# Mutational analysis of a nanobody against an Enterobacteriaceae protein

The starting design was a 124-residue nanobody, modelled against a largely helical surface of a protein from Enterobacteriaceae, with its CDR3 loop supplying most of the interface. All structures and binding outcomes described here were computed rather than measured.

Target sequence: MHQNSVTLDSAGAITRYFAKANLPTQQETLGEIVTEILKDRRNLSRKSLCAKLLCRLEHATGEEEQKHYNALIGLLFE

Starting nanobody: QVQLVESGGGLVQAGGSLRLSCAASRYTSSLKFMAWFRRAPGKEREFVAAIYLKNDTTYYADSVKGRFTISRDHAKNTVSLQMNSLRPEDTAVYYCAITSDLADLLDPDEDVYWGQGTRVTVSA

The predicted pose of the binder on its target:
């Protein structure tokens, strides 16, 4: 199974019942947020990461997307 | 003005359990998160656990995961911390906190309201 096809084949089957296909990995989401913070010339910190994650959580419309952001927020509290 | 009252602290042997409670004397919808912090003698205050009052989502410090459980009594707007498998390093004054923004718990400031604290002593 091709690594990208795992997203296409297995996620496709799961997508028929749950809206979780195409979610980024935790690393991809954190990388996007860190990049945003650095481009905004803001201090990179657990607080600034949390604020960005909370903003994304407020705009999330699906349960799986909400779980994704909550899991990342949880990592900040360890 | 919200006031927080903690209870349930005491002396317990290692391996034992305690249950802390925190009640808010006045409650507003803008205060969305309740949390527990602790301060051991000679150390800085550290985060223990938090709960989002809207949907009961919980967050834990790594040092307490699997041993402590934060929960809420929706009828009384009280928050509890069940502490199991206690260790001597859990000895501290435990503070209840409430805030409108979860991010404030990562670097608490004037936007966090604190209780007076309840002492927990875990003997070897």
């Amino acid at each position: 199974m091709h690594q990208n096809s795992v997203t296409l084949d297995s996620a496709g089957a799961i997508t028929r019942y749950f809206a979780k296909a195409n979610l980024p990995t935790q690393q991809e989401t954190l990388g996007e947020i860190v990049t945003e913070i650095l481009k905004d010339r803001r201090n990179l910190s657990r607080k600034s990461l949390c604020a960005k994650l909370l903003c994304r959580l407020e705009h999330a419309t699906g349960e799986e997307e909400q779980k994704h952001y909550n899991a990342l927020i949880g990592l900040l509290f360890e | 003005q919200v006031q927080l009252v903690e209870s349930g602290g005491g002396l317990v042997q290692a391996g034992g359990s305690l249950r802390l409670s925190c009640a808010a004397s006045r409650y507003t919808s803008s205060l969305k998160f309740m949390a527990w912090f602790r301060r051991a003698p000679g150390k800085e205050r550290e985060f223990v656990a938090a709960i989002y009052l809207k949907n009961d989502t919980t967050y834990y410090a790594d040092s307490v995961k699997g041993r402590f459980t934060i929960s809420r009594d929706h009828a009384k707007n009280t928050v509890s911390l069940q502490m199991n498998s206690l260790r001597p390093e859990d000895t501290a004054v435990y503070y209840c906190a409430i805030t409108s923004d979860l991010a404030d718990l990562l670097d608490p400031d004037e936007d966090v309201y604190w209780g007076q604290g309840t002492r927990v002593t875990v003997s070897a």

Residues are numbered sequentially along each chain, not by an antibody convention. In CDR3, Leu102, Ala103, Leu105 and Leu106 together covered target Arg46, Lys47, Cys50, Leu54, Leu76 and Phe77, while Asp104 formed a salt bridge with target Lys47. Tyr59 of CDR2 hydrogen-bonded to target Asn70 and rested against Ile73. From the framework, Phe47 met target Phe77, and Asp62 lay against the like-charged target Glu78. Each variant was compared with the parent sequence, meaning the best design at that point.

## L102F and L106V

Together, L102F and L106V were predicted to weaken binding. Both binder leucines had touched target Phe77 and its surroundings, and the variant could not be placed reliably. Since both replacements were hydrophobic, shape may have mattered, although neither was assessed alone.

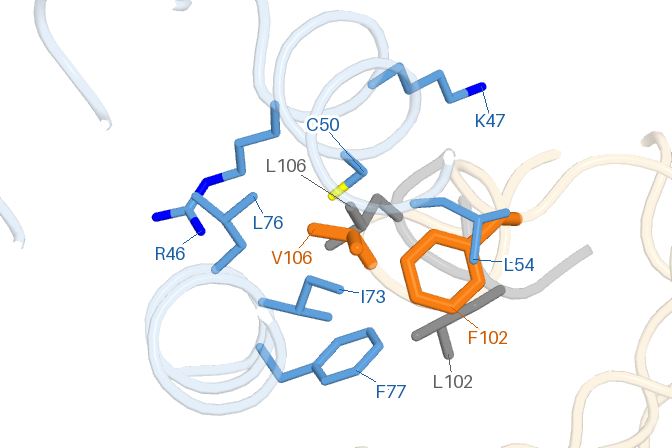
L102F and L106V near target Cys50, Leu54 and Phe77, with old side chains in gray, new ones in orange and target residues in blue. These views use one predicted model apiece and draw its polar contacts as dashes; some don't hold up in repeat predictions, and the text doesn't count them.

## T57Q

T57Q left predicted binding essentially unchanged. The CDR2 threonine had only grazed target Asn70. The longer glutamine packed against it without evident benefit and was not retained.

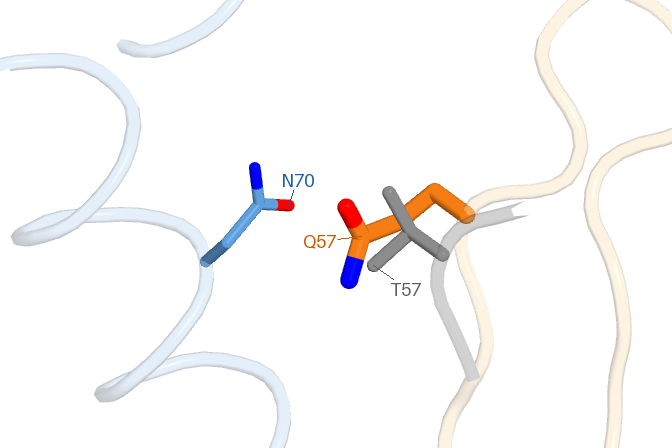
T57Q beside target Asn70.

## Y59T

With Y59T, the modelled interface deteriorated, and no dependable pose emerged. Threonine kept a hydroxyl but was probably too short to reproduce the tyrosine's hydrogen bond to target Asn70 or its packing against Ile73.

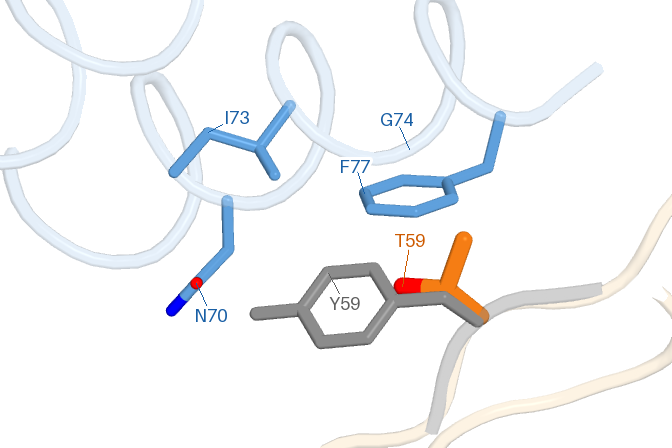
Y59T laid onto the parent's pose, with target Asn70, Ile73, Gly74 and Phe77.

## Y59H and L106I

Predicted binding was weaker for Y59H combined with L106I. The mutations altered both the CDR2 partner of target Asn70 and a CDR3 partner of target Phe77. The variant's placement was uncertain, and their effects could not be separated.

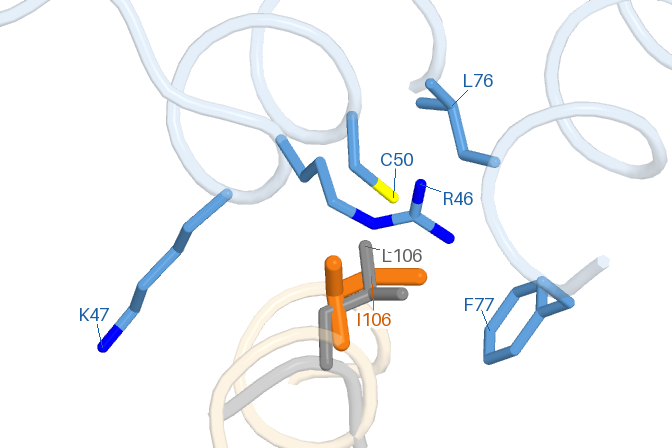
L106I among target Arg46, Lys47, Cys50, Leu76 and Phe77.

## L102P

L102P was predicted to diminish binding. The leucine had lain against target Leu54 and Phe77, whereas the variant had no reliable pose. Proline may have both removed that packing and distorted the CDR3 backbone.

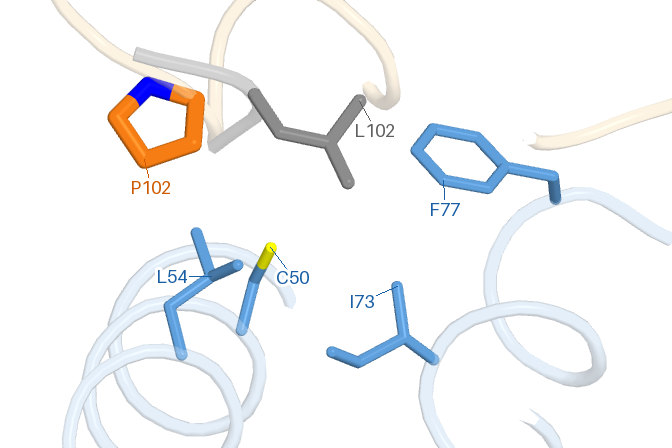
L102P near target Cys50, Leu54, Ile73 and Phe77.

## F33Y

F33Y was predicted to boost binding greatly and entered the parent sequence. The CDR1 phenylalanine had made no persistent target contact, and tyrosine only brushed target Leu54. So marginal a contact did not explain the large effect of an added hydroxyl.

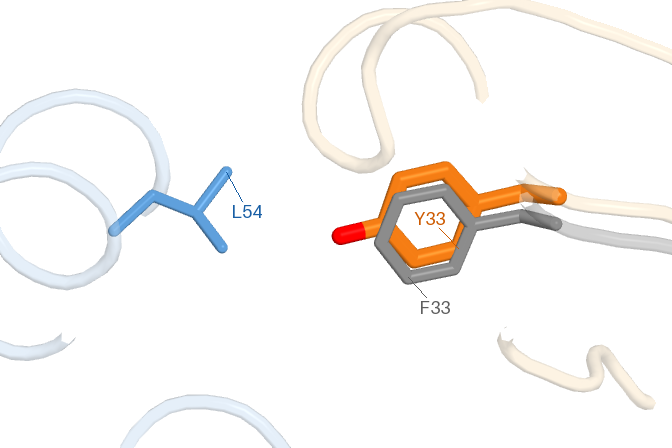
F33Y beside target Leu54.

## D56G and L106F

The modelled interface improved with D56G and L106F, and both were carried forward. Position 56 in CDR2 made no stable target contact before or after. Binder Phe106 met the same target residues as the leucine had: Arg46, Lys47, Cys50, Leu76 and Phe77. Nearby, binder Leu102 gained contact with target Cys50 and binder Ala103 with target Ala51, while binder Asp109 lost a salt bridge to target Lys47. The larger ring may have seated the loop more snugly, but a contribution from glycine could not be excluded.

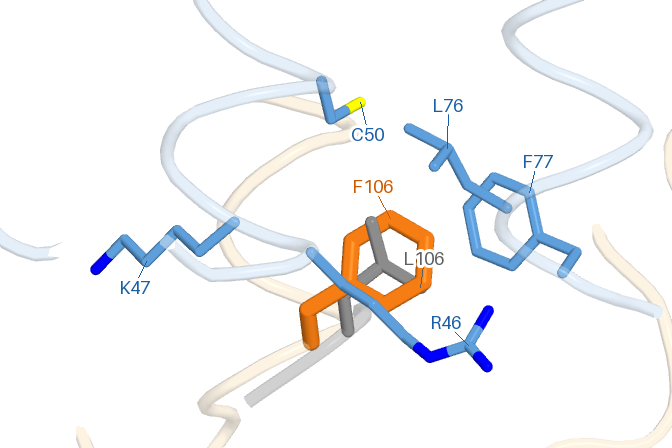
L106F among target Arg46, Lys47, Cys50, Leu76 and Phe77.

## D107L

D107L was predicted to weaken binding. Leucine at this CDR3 position lay against target Lys47, which aspartate had scarcely reached. The added packing apparently did not compensate for removing a negative charge near the lysine.

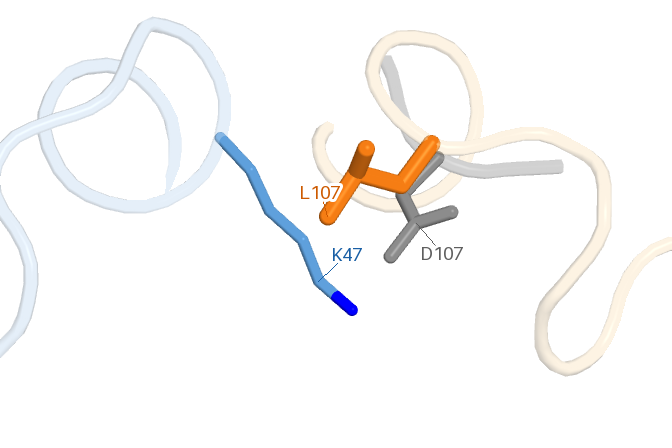
D107L beside target Lys47.

## Y59F

For Y59F, predicted binding was weaker. Phenylalanine kept the contacts with target Ile73 and Phe77 and added Gly74, but lost the hydrogen bond to Asn70. Because only the hydroxyl was removed, this suggested that the bond mattered in its own right.

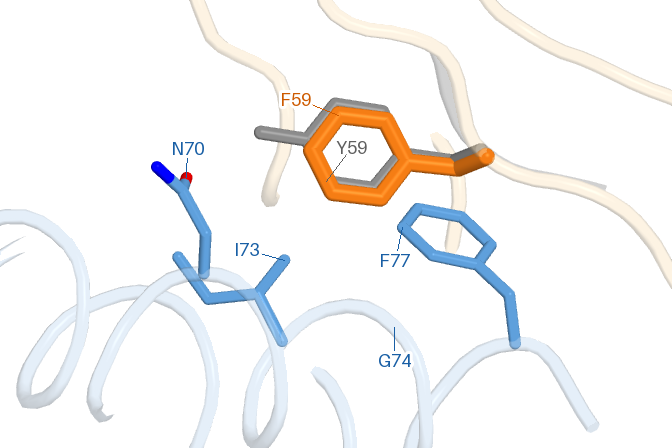
Y59F with target Asn70, Ile73, Gly74 and Phe77.

## Y33K

The modelled interface deteriorated sharply with Y33K. A flexible, positively charged side chain replaced the ring near target Leu54, and the nanobody could no longer be positioned with confidence. Losing the faint original contact seemed insufficient to explain this.

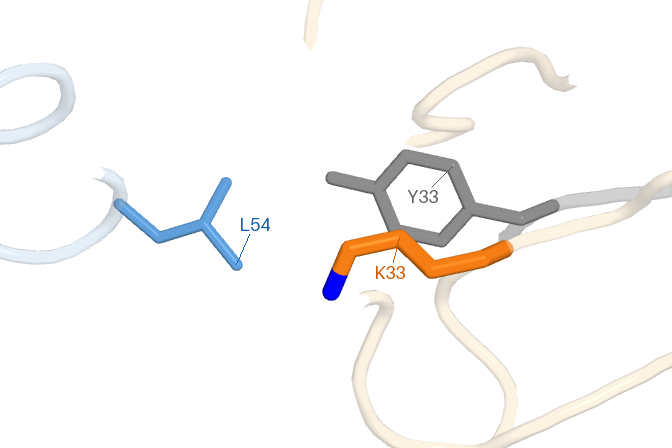
Y33K near target Leu54.

## Y33D

Y33D made little difference to predicted binding and was not adopted. Aspartate had no lasting target contact, and binder Leu102 lost touch with target Cys50. However, binder Tyr52 now packed against target Leu54, and binder Lys54 formed a salt bridge with target Glu58. These CDR2 gains may have offset the losses.

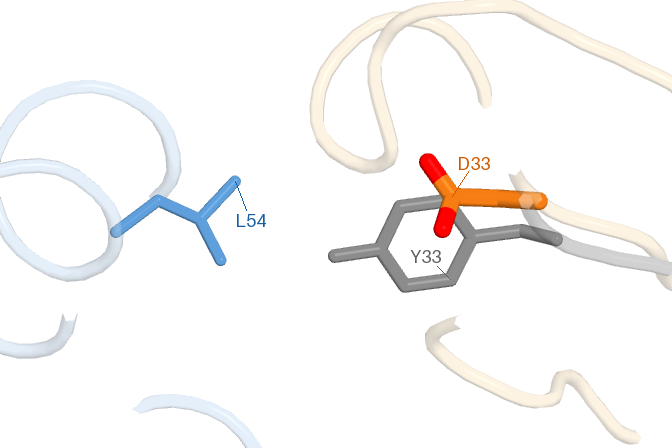
Y33D near target Leu54.

## A103L and D107S

Combining A103L with D107S was predicted to diminish binding. Binder Leu103 extended the alanine's contacts with target Cys50 and Ala51 to Lys47 and Leu54. Binder Ser107 hydrogen-bonded to target Lys47, but the salt bridge from binder Asp104 to that lysine disappeared. Crowding, loss of charge or both could have been responsible.

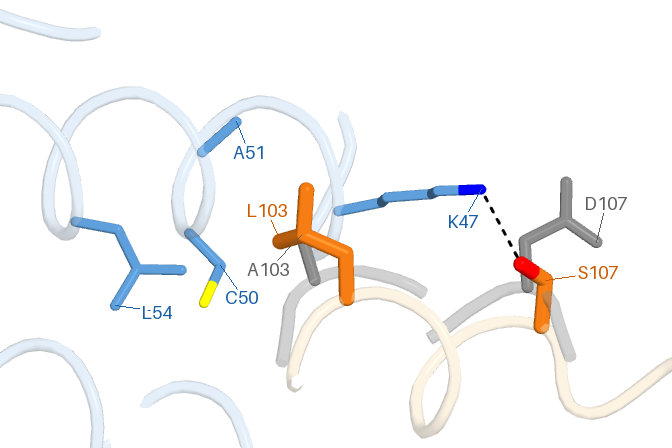
A103L and D107S with target Lys47, Cys50, Ala51 and Leu54.

## E110G

E110G was predicted to strengthen binding and joined the parent sequence. The CDR3 glutamate had only skimmed target Lys47, and glycine made no sustained contact, yet binder Asp107 now packed against that lysine and formed a salt bridge with it. The benefit was plausibly indirect, with glycine freeing the loop or removing a competing carboxylate.

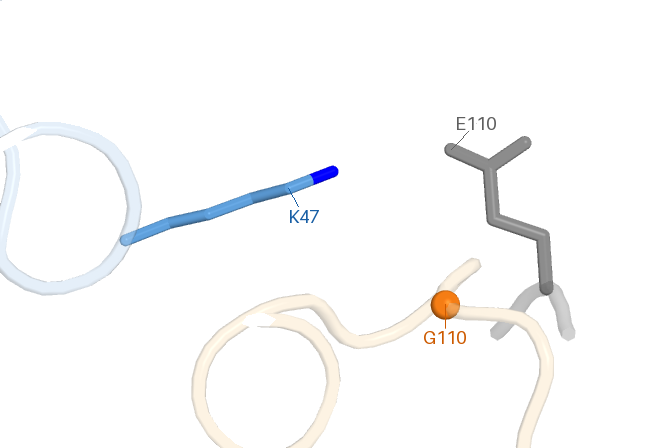
E110G near target Lys47.

## Y33I

Predicted binding was much weaker with Y33I. Tyrosine had lightly touched target Leu54, whereas the isoleucine variant yielded no trustworthy pose. Hydrophobic character alone therefore appeared insufficient at this position.

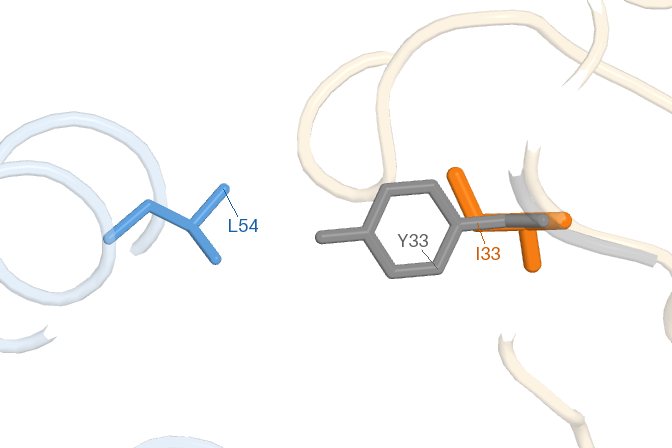
Y33I beside target Leu54.

## D101N

The modelled interface was about as favorable with D101N as without it, and the parent sequence was kept. Both aspartate and asparagine made only glancing contact with target Leu54, suggesting that this CDR3 charge mattered little.

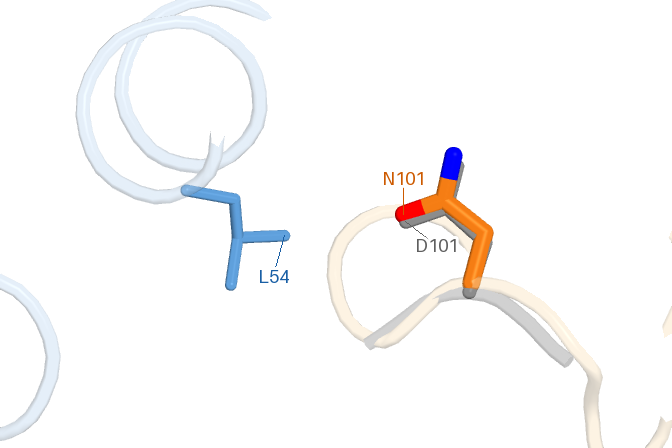
D101N beside target Leu54.

## Y33E

Y33E was predicted to weaken binding severely. With the ring near target Leu54 gone, no convincing pose was found. Glutamate is just one methylene longer than the aspartate tolerated in an earlier parent sequence, so charge alone was an unlikely explanation.

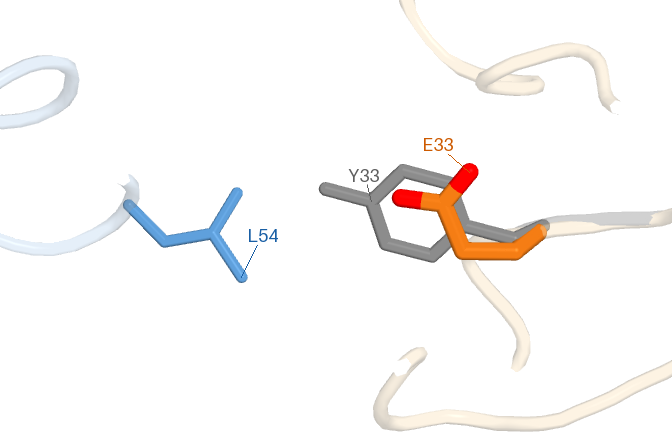
Y33E laid onto the parent's pose, with target Leu54.

## A103D

With A103D, the modelled interface deteriorated greatly. Aspartate kept the contacts with target Cys50 and Ala51, reached Leu54 and Lys47, and even formed a salt bridge with the lysine. The cost of stripping water from a carboxylate in a close, largely nonpolar site probably outweighed these additions.

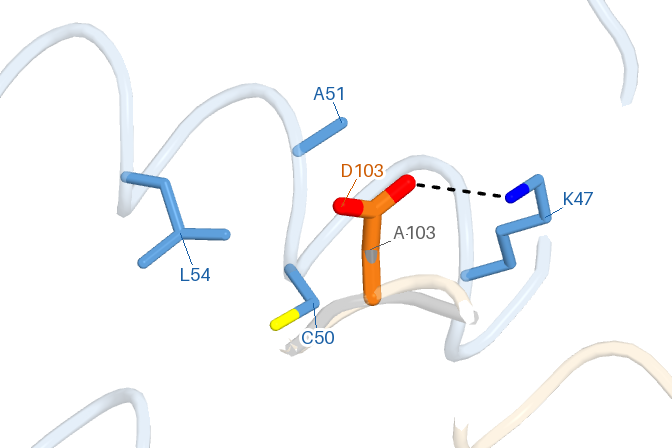
A103D among target Lys47, Cys50, Ala51 and Leu54.

## F106L and P108L

Predicted binding was weaker when F106L accompanied P108L. Binder position 108 had no regular target contact in either form, while Leu106 lost the ring's contact with target Lys47. Binder Leu102 and Ala103 lost target Cys50 and Ala51, respectively, and binder Asp109 regained its salt bridge. This reversed the shifts seen with D56G and L106F, supporting a role for phenylalanine without isolating it.

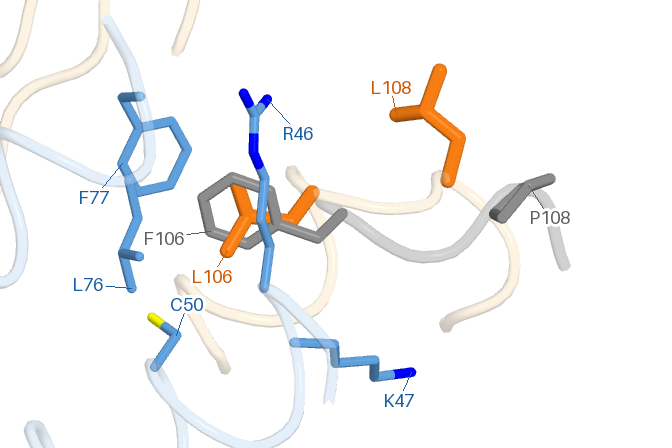
F106L and P108L with target Arg46, Lys47, Cys50, Leu76 and Phe77.

## Y59N and F106L

Y59N together with F106L was predicted to diminish binding drastically. Both mutations removed aromatic rings that had touched target Phe77, one of them also bearing the hydroxyl bonded to target Asn70. The resulting pose was uncertain, and the loss could not be apportioned between them.

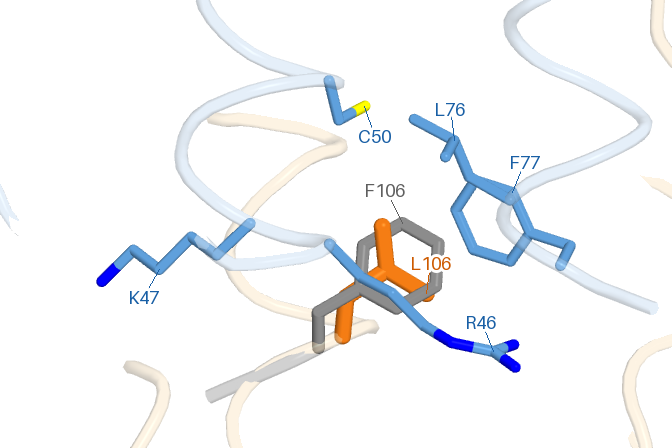
F106L among target Arg46, Lys47, Cys50, Leu76 and Phe77.

## The resulting design and the target's preferences

The best design carried F33Y, D56G, L106F and E110G. Its interface was modelled with confidence, and its predicted binding was far stronger than that of the starting nanobody.

Final sequence: QVQLVESGGGLVQAGGSLRLSCAASRYTSSLKYMAWFRRAPGKEREFVAAIYLKNGTTYYADSVKGRFTISRDHAKNTVSLQMNSLRPEDTAVYYCAITSDLADLFDPDGDVYWGQGTRVTVSA

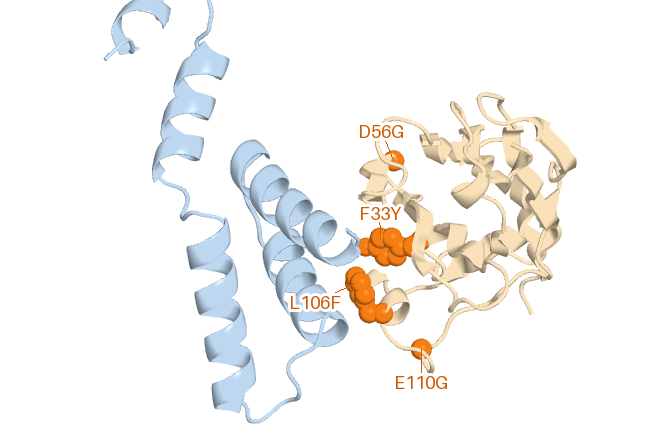
The final complex, with the target in pale blue, the binder in pale orange and side chains that differ from the start as orange spheres.

The predictions favored a hydrophobic CDR3 surface over target Cys50, Ala51, Leu54, Leu76 and Phe77. On the binder, this meant leucine at 102, a small alanine at 103 and probably phenylalanine at 106, with Leu105 and framework Phe47 also meeting target Phe77. Binder position 59 was best served by tyrosine, whose ring covered target Ile73 and Phe77 while its hydroxyl reached Asn70.

Around this core, the favored design paired opposite charges: binder Asp104 and Asp107 with target Lys47, apparently helped by binder Gly110, and framework Lys65 with target Glu78, although binder Asp62 remained close to that glutamate. Tyrosine was favored at binder position 33 for reasons the contacts did not reveal; aspartate was comparable, whereas phenylalanine, lysine, isoleucine and glutamate fared much worse.

The predictions argued against proline at binder position 102, a carboxylate or possibly extra bulk at 103, and removal of the hydroxyl at 59 or the charge at 107. Additional packing was not favored when it came at the expense of these polar interactions.